A histidine in an aspartate-rich loop marks this site on the gamma-butyrobetaine hydroxylase-like N-terminal domain-containing protein from the Terrabacteria group. The site also takes in strands bearing tyrosines and a valine, along with part of a helix. The binder is a nanobody.

Target sequence: MADVFHRPTGWRILAERRVFEMTWDDAQVSEYAWEPFRRACPCAYCAGEGAYKGNVSADTTFTEKQTELKEVYAVGRYGLTPEWDDGHDTGIYTFKMLRRAAGLE

Starting nanobody: EVQLVESGGGLVKPGGSLRLSCAASGFTFSDYPMFWFRQAPGKEREFVSAISRGGGTEYADSVKGRFTISRDNAKNSLYLQMNSLRAEDTAVYYCVTTRPEYDSSEYYWGQGTLVTVSS

Predicted structure:
Amino acid sequence: MADVFHRPTGWRILAERRVFEMTWDDAQVSEYAWEPFRRACPCAYCAGEGAYKGNVSADTTFTEKQTELKEVYAVGRYGLTPEWDDGHDTGIYTFKMLRRAAGLE
Amino acid sequence: EVQLVESGGGLVKPGGSLRLSCAASGFTFSDYPMFWFRQAPGKEREFVSAISRGGGTEYADSVKGRFTISRDNAKNSLYLQMNSLRAEDTAVYYCVTTRPEYDSSEYYWGQGTLVTVSS
Repeated sequence: MADVFHRPTGWRILAERRVFEMTWDDAQVSEYAWEPFRRACPCAYCAGEGAYKGNVSADTTFTEKQTELKEVYAVGRYGLTPEWDDGHDTGIYTFKMLRRAAGLE
Repeated sequence: EVQLVESGGGLVKPGGSLRLSCAASGFTFSDYPMFWFRQAPGKEREFVSAISRGGGTEYADSVKGRFTISRDNAKNSLYLQMNSLRAEDTAVYYCVTTRPEYDSSEYYWGQGTLVTVSS
């Protein structure tokens, strides 16, 4: 029961509201505001790895381009990568991470 | 399963150059970001450089302008060209990637290759 895997059925970039929206196979919908979404980037450069602290924290001030969401594409079967207007696209957000961030898990 | 094997490390004098390679297998190499990390004696592991699936790059400030990351997706290989080497670049260099799983997103590390920069 607790190990039910949910997959997205689609997503949209809602530029006027500056939100990334996901729809899921259990009919749930989740939204991620662009700046918090960028701040949550899990890649080793942004979030760190091991003892490396990473370059993004709660206090980081982003440039305009760093929080402009341009595209999102699937990676493997369990995650997606946002591409930002500054060219940053090394983060892989797992579907579990995205559901937990939205309170769906 | 995921294998990452680094090569090309060695002893070099300050100001010299080395090119590191990483052979990758066990996953669809072209779909994932790749990273170089290093660990100097007595220090924590630190980020060196990243390259995304689309070719975007990041560098630690300490190596910008001297190091160049690249990838060859046809050969499943990651490279680090290191120029103008300094004593502080002495470290074990690791090839690193991550792949999503539903319930975890783990980093996979190679065995490392030693670079020694000394007079």

All structures here are computed, and every verdict on binding is a prediction drawn from a modelled interface, not a measurement. Residues are numbered sequentially along each chain, not by an antibody scheme. Each variant is compared with the parent, the best design up to that point.

Q: The nanobody's Tyr32, in CDR1, rests against target Val75. What does Tyr32→Val do?

A: The swap is predicted to be neutral, and the parent stays. Valine makes no lasting contact with the target. Elsewhere, binder Tyr102 gains target Phe95, while binder Pro100 loses target Tyr78. The contact made by Tyr32 seems either dispensable or offset by these shifts.

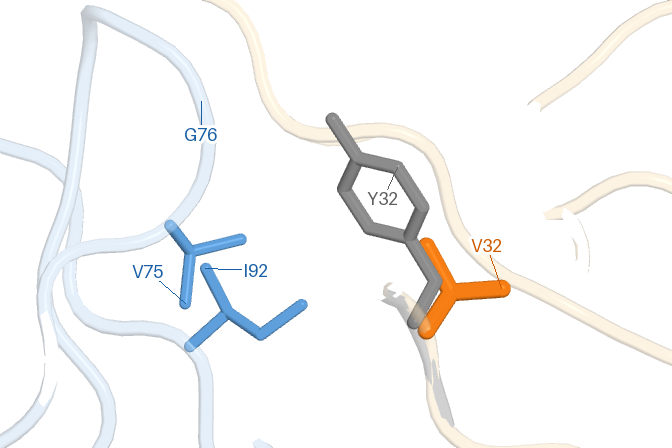
Tyr32→Val is shown with the old side chain in gray, the new one in orange, and target Val75, Gly76 and Ile92 in blue. These views use one predicted model apiece and draw its polar contacts as dashes; a bond that most other predictions lack is treated as absent in the text.

Q: Gly54, in CDR2, only grazes target Asp89. How does Gly54→Arg fare?

A: Predicted affinity increases, and this variant becomes the parent. The arginine lies against target Tyr73, on a strand, and hydrogen-bonds to it. Binder Arg53 moves from that tyrosine to target Val75, while binder Tyr32 and Pro33 lose target Val75 and Thr90, respectively. A long, positive side chain plausibly helps by reaching surface that glycine cannot, in an acidic neighborhood.

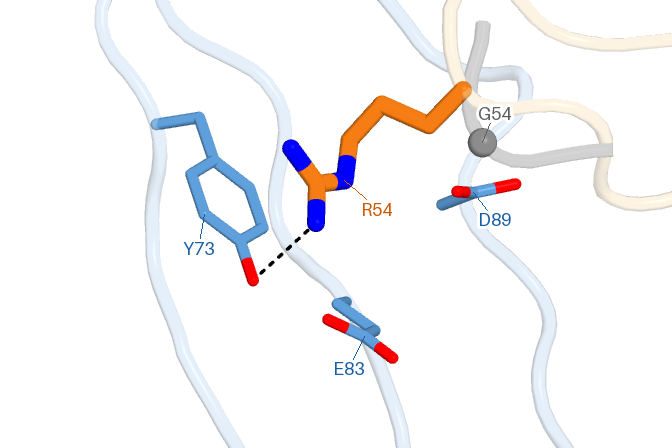
Gly54→Arg is shown with target Tyr73, Glu83 and Asp89.

Q: Gly56, also in CDR2, skims the target loop at Gly87, Asp89 and Thr90. What comes of Gly56→Tyr?

A: This swap is predicted to be beneficial, and it joins Arg54 in the parent. The ring settles against target Gly87 and His88, and its flat face probably suits the exposed backbone at the glycine. Binder Tyr32 and Pro33 recover their lost contacts, and binder Arg54 now meets target Glu83. In exchange, binder Glu58 loses its hydrogen bond to target His88, and binder Phe37 and Arg53 leave target Tyr52 and Val75.

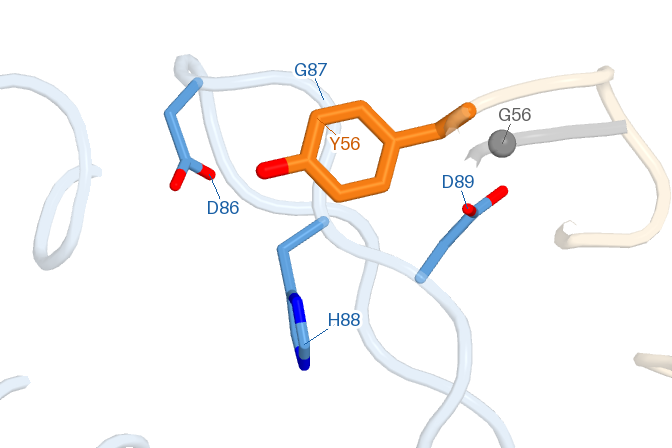
Gly56→Tyr is shown beside target Asp86, Gly87, His88 and Asp89.

Q: Ser52 of CDR2 hydrogen-bonds to target Asp89 and nestles against both it and Thr90. What about Ser52→Arg?

A: The variant is far less likely to bind, by the model, so serine stays. The nanobody cannot be placed reliably on the target, leaving no new contacts to interpret. One inference is that arginine is too large for the space serine occupies, despite the opposite charge nearby.

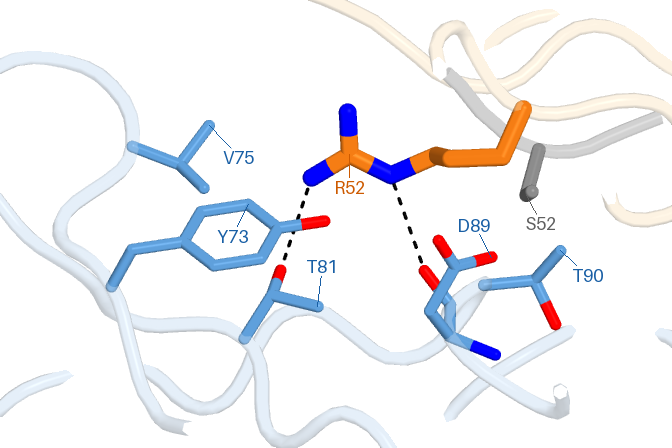
Ser52→Arg is shown with target Tyr73, Val75, Thr81, Asp89 and Thr90.

Q: Pro100, in CDR3, sits on a largely nonpolar patch formed by target Val75, Tyr78, Gly79 and Ile92. How does Pro100→Ser turn out?

A: Predicted affinity is much lower, and the swap is dropped. Serine keeps only a faint touch on target Tyr78. Binder Tyr32 picks up target Ile92 and binder Phe37 regains target Tyr52, but these gains apparently cannot make up for putting a polar group at a greasy patch.

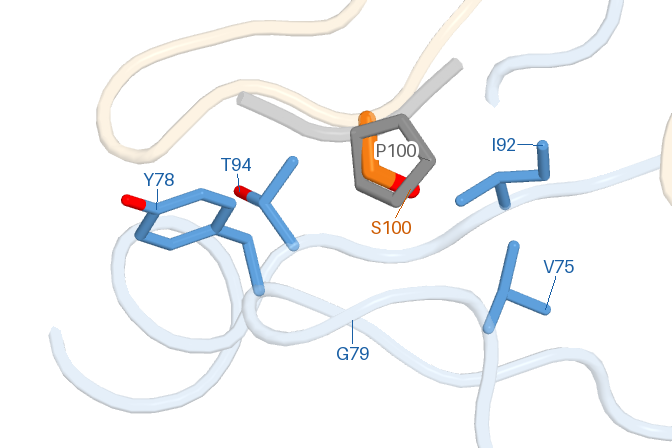
Pro100→Ser is shown with target Val75, Tyr78, Gly79, Ile92 and Thr94.

Q: What happens at the same position with Pro100→Asp?

A: Predicted affinity decreases sharply, and the parent keeps proline. Aspartate gives up the patch except for a brush with target Tyr78. Binder Tyr32 shifts from target Val75 to Ile92 and hydrogen-bonds to target Tyr78. A carboxylate is costly to strip of water, and this patch probably offers little in return.

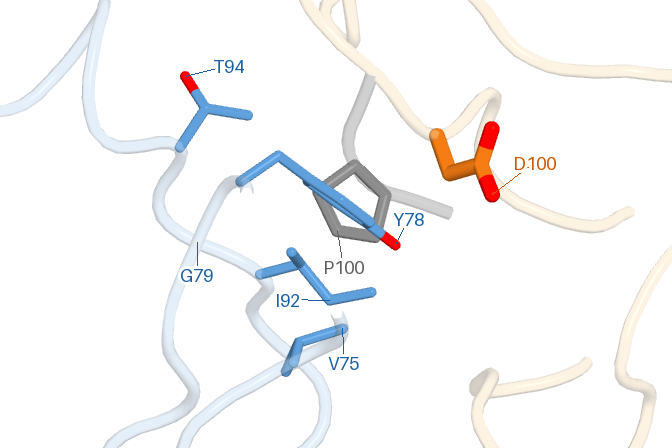
Pro100→Asp is shown among target Val75, Tyr78, Gly79 and Ile92.

Q: Back in CDR2, Tyr56 covers target Gly87 and His88. What is the effect of Tyr56→Asp?

A: It is predicted to be strongly deleterious, so tyrosine remains. The aspartate touches target Gly87 and Asp89 but no longer His88, and its charge lies close to the acidic Glu83 and Asp89 of the target. Repulsion likely adds to the loss of the ring. Binder Glu58 also loses a hydrogen bond to target Tyr45.

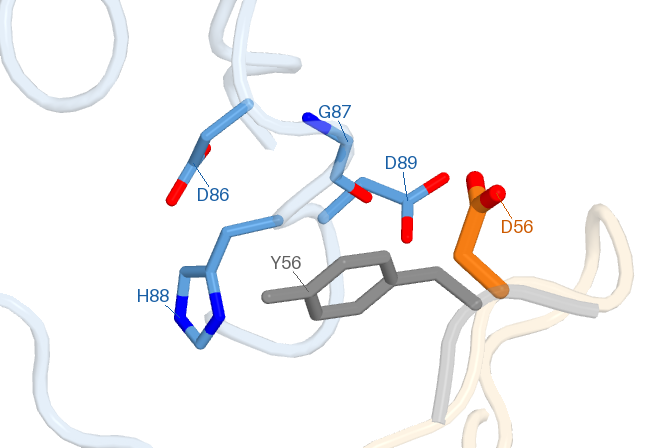
Tyr56→Asp is shown with target Asp86, Gly87, His88 and Asp89.

Q: Pro100→Phe brings an aromatic side chain to the CDR3 position facing the nonpolar patch. How does it compare?

A: Predicted affinity is lower, though the drop is smaller than with serine or aspartate, and the parent stands. Phenylalanine makes only glancing contact with target Tyr78, while binder Tyr32 and Thr98 take up target Ile92. Being nonpolar is apparently not enough, perhaps because the ring is too bulky to sit where proline does.

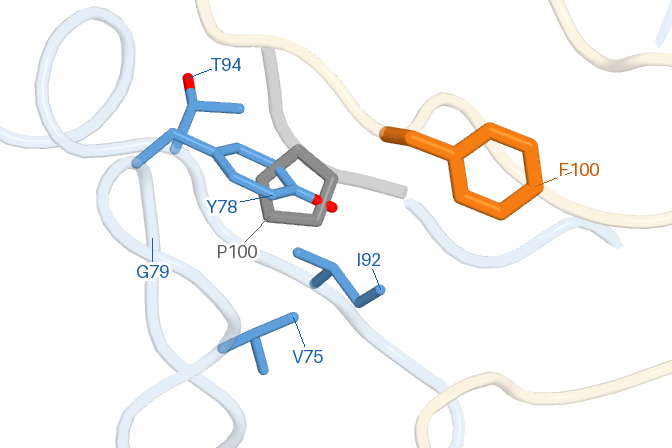
Pro100→Phe is shown with target Val75, Tyr78, Gly79 and Ile92.

Q: And how does Pro100→Ala compare?

A: Predicted affinity is about unchanged, and proline is retained. Alanine holds a steady contact with target Tyr78, which serine, aspartate and phenylalanine do not, although it lets go of the rest of the patch. The contacts gained elsewhere match those of the serine variant, so the difference between the two probably lies in the side chain itself. Small and nonpolar seems to be what fits.

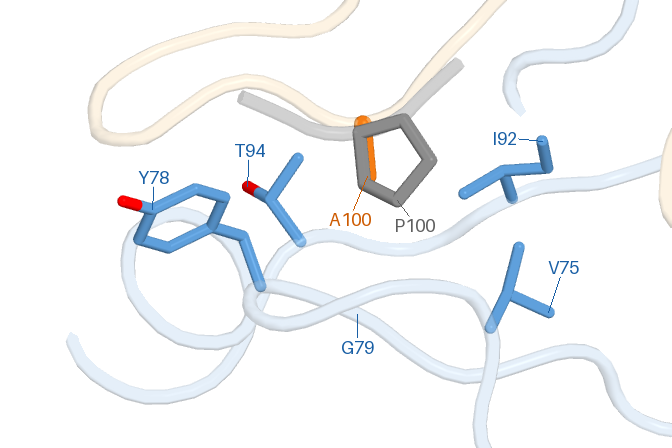
Pro100→Ala is shown near target Val75, Tyr78, Gly79 and Ile92.

Q: In the current parent, Arg54 of CDR2 forms salt bridges with target Glu83 and Asp89 and hydrogen-bonds to the backbone of target Gly87. What follows from Arg54→Gln?

A: By the model, the variant is much less likely to bind, and arginine stays. Glutamine trades all of those interactions for a hydrogen bond to target Tyr73. Since it too is fairly long and polar, the result suggests that arginine's charge, and perhaps its extra reach, is what counts.

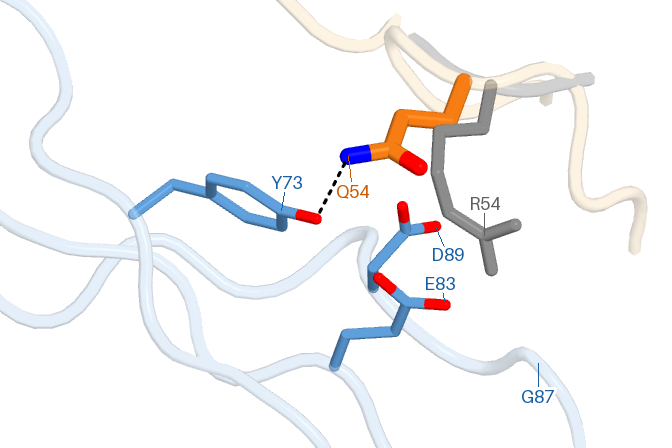
Arg54→Gln is shown with target Tyr73, Glu83, Gly87 and Asp89.

Q: Tyr102, in CDR3, leans on target Phe5 and Tyr78. What does Tyr102→Leu do?

A: Predicted affinity decreases greatly, and the swap is discarded. Leucine loses target Phe5 and hardly reaches Tyr78. Binder Pro100 also slips off target Val75, and binder Arg54 loses its close fit against target Glu83. A shorter, branched side chain seems unable to span the aromatic partners as tyrosine does.

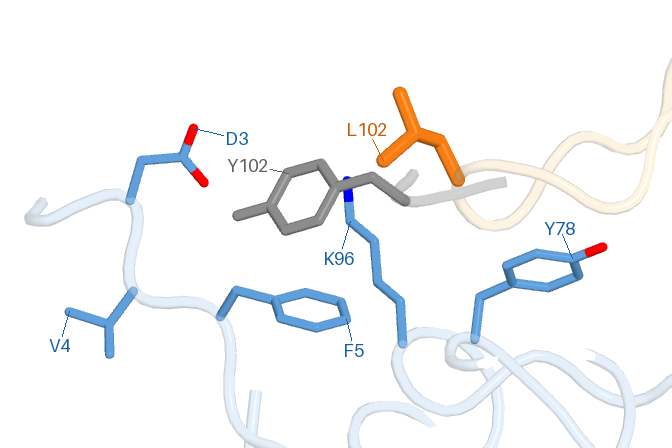
Tyr102→Leu is shown with target Asp3, Val4, Phe5, Tyr78 and Lys96.

Q: Tyr56→Arg places a positive charge in CDR2, next to the target's acidic loop. What is the result?

A: Predicted affinity is far lower, so the parent keeps tyrosine. The new arginine hydrogen-bonds to the backbone of target Asp86 and stays on Gly87, but leaves His88. Binder Arg54 loses its salt bridge to target Asp89 and gains one to Glu71. Binder Ser52 parts from target Thr90, and binder Glu58 loses its hydrogen bond to target Tyr45. The swap appears to unsettle the surrounding CDR2 contacts.

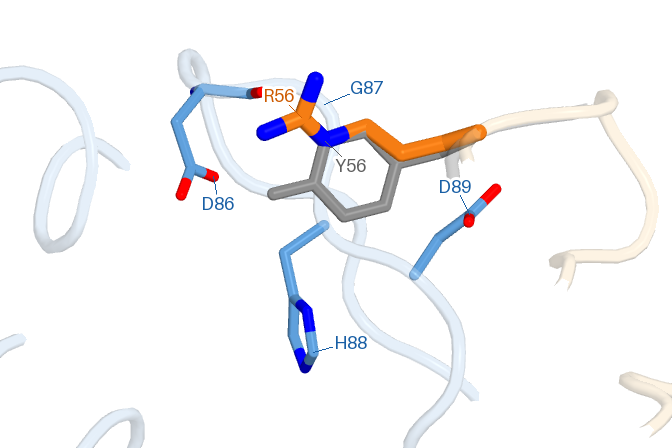
Tyr56→Arg is shown beside target Asp86, Gly87, His88 and Asp89.

Q: Lysine carries the same charge on a slimmer side chain. How does Tyr56→Lys fare?

A: It too is predicted to be highly deleterious and is not kept. Lysine makes the same contacts with target Asp86 and Gly87 as arginine, with the same losses at binder Ser52, Arg54 and Glu58. Binder Glu58 gains a hydrogen bond to target His88, and binder Asp103 meets target Lys96, without rescuing the variant. Neither sign of charge seems able to replace the ring at position 56.

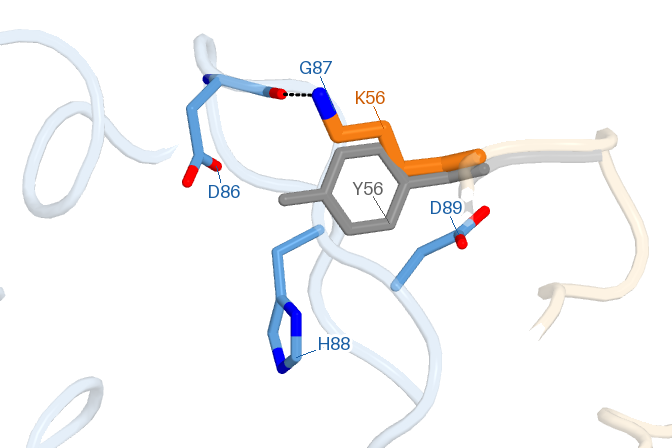
Tyr56→Lys is shown with target Asp86, Gly87, His88 and Asp89.

Q: Phe35, in CDR1, contacts Ala44 on a target helix. What comes of Phe35→Ile?

A: Predicted affinity is higher, and this variant becomes the parent. Isoleucine has no steady contact with the target, so its own contacts do not explain the gain. Binder Glu58 exchanges its hydrogen bond to target Tyr45 for bonds to His88 and Thr90. Binder Pro33 loses target Thr90, and binder Tyr107 loses a hydrogen bond to the backbone of target Ala44. The smaller side chain may let its neighbors settle differently.

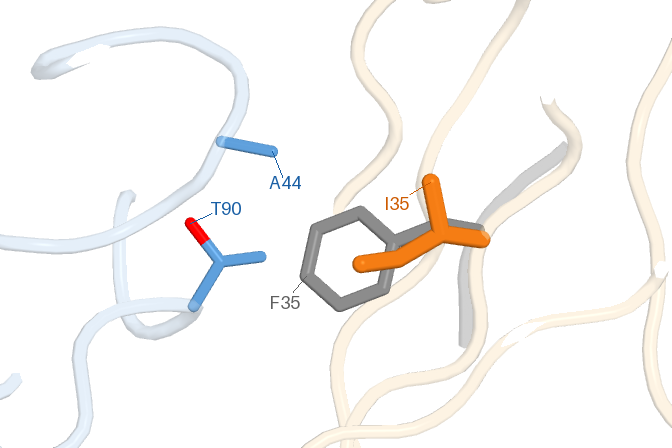
Phe35→Ile is shown with target Ala44 and Thr90.

Q: On this parent, Tyr56→Asn offers the target loop an uncharged, polar side chain. What does that do?

A: The variant is less likely to bind, by the model, and Tyr56 stays. Asparagine hydrogen-bonds to target Asp89 and the backbone of Gly87, but gives up the ring's fit against Gly87 and His88. Among other shifts, binder Tyr32, Phe37 and Phe47 lose target Val75, Glu49 and Ala44, respectively. Hydrogen bonds here seem to be worth less than a broad aromatic surface.

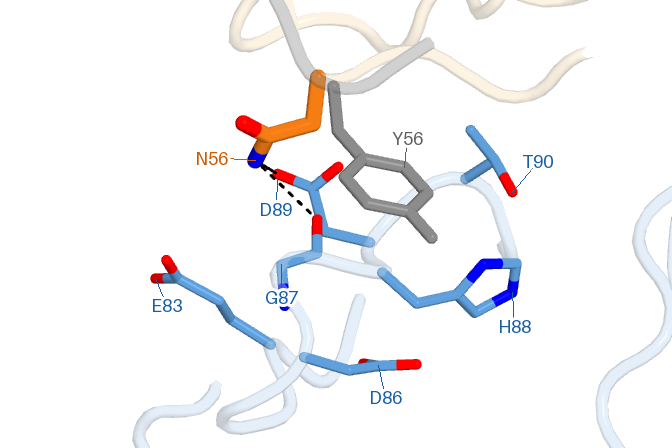
Tyr56→Asn is shown with target Glu83, Asp86, Gly87, His88, Asp89 and Thr90.

Q: In CDR3, Tyr102→Phe keeps the ring and removes the hydroxyl. What happens?

A: Predicted affinity decreases steeply, and the parent is unchanged. Phenylalanine holds neither target Phe5 nor Tyr78. Binder Pro100 loses target Val75 and Gly79, and binder Glu58 loses its hydrogen bond to target Thr90. The hydroxyl may help position the loop, but the parent shows no hydrogen bond from it to the target, so its role is uncertain.

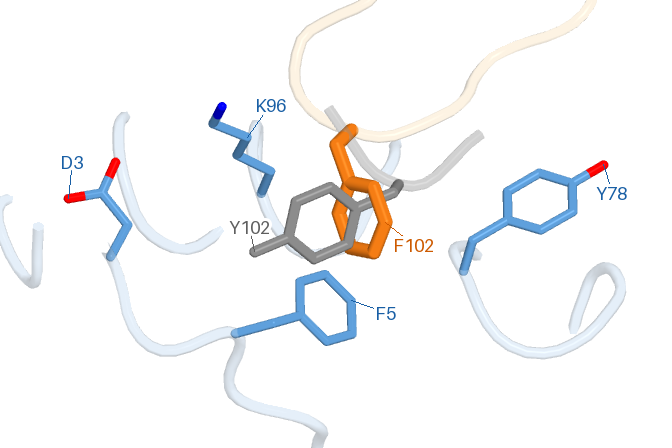
Tyr102→Phe is shown with target Asp3, Phe5, Tyr78 and Lys96.

The best design overall carries Phe35→Ile, Gly54→Arg and Gly56→Tyr. Its predicted affinity is much higher than that of the starting nanobody, and its interface is modelled with confidence.

Final nanobody: EVQLVESGGGLVKPGGSLRLSCAASGFTFSDYPMIWFRQAPGKEREFVSAISRRGYTEYADSVKGRFTISRDNAKNSLYLQMNSLRAEDTAVYYCVTTRPEYDSSEYYWGQGTLVTVSS

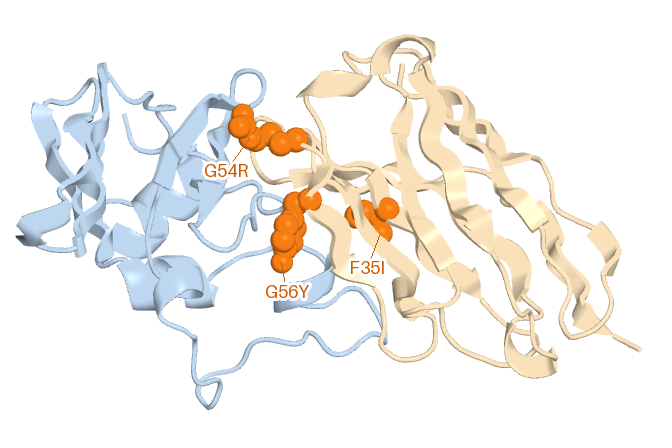
The whole final complex is shown with the target in pale blue, the binder in pale orange, and the side chains that differ from the start as orange spheres.

Against this target, the predictions favor a CDR2 that meets the acidic loop and nearby strands with a particular side chain at each position. That means a small serine at 52 against target Asp89 and Thr90, an arginine at 54 reaching target Glu83 and Tyr73, and a tyrosine at 56 lying over target Gly87 and His88. In CDR3 they favor a compact, nonpolar proline or alanine at 100, beside target Tyr78, and a tyrosine at 102 spanning target Phe5 and Tyr78. In CDR1, isoleucine is preferred to phenylalanine at 35, probably for indirect reasons, and position 32 tolerates valine.

The predictions argue against arginine at binder position 52, glutamine at 54, and a charged residue or asparagine in place of the ring at 56. They also disfavor polar or bulky side chains at 100, and leucine or even phenylalanine at 102. Although the target's loop is acidic, added positive charge is predicted to help at 54 and to hurt at 52 and 56, so it has to sit where the side chain fits.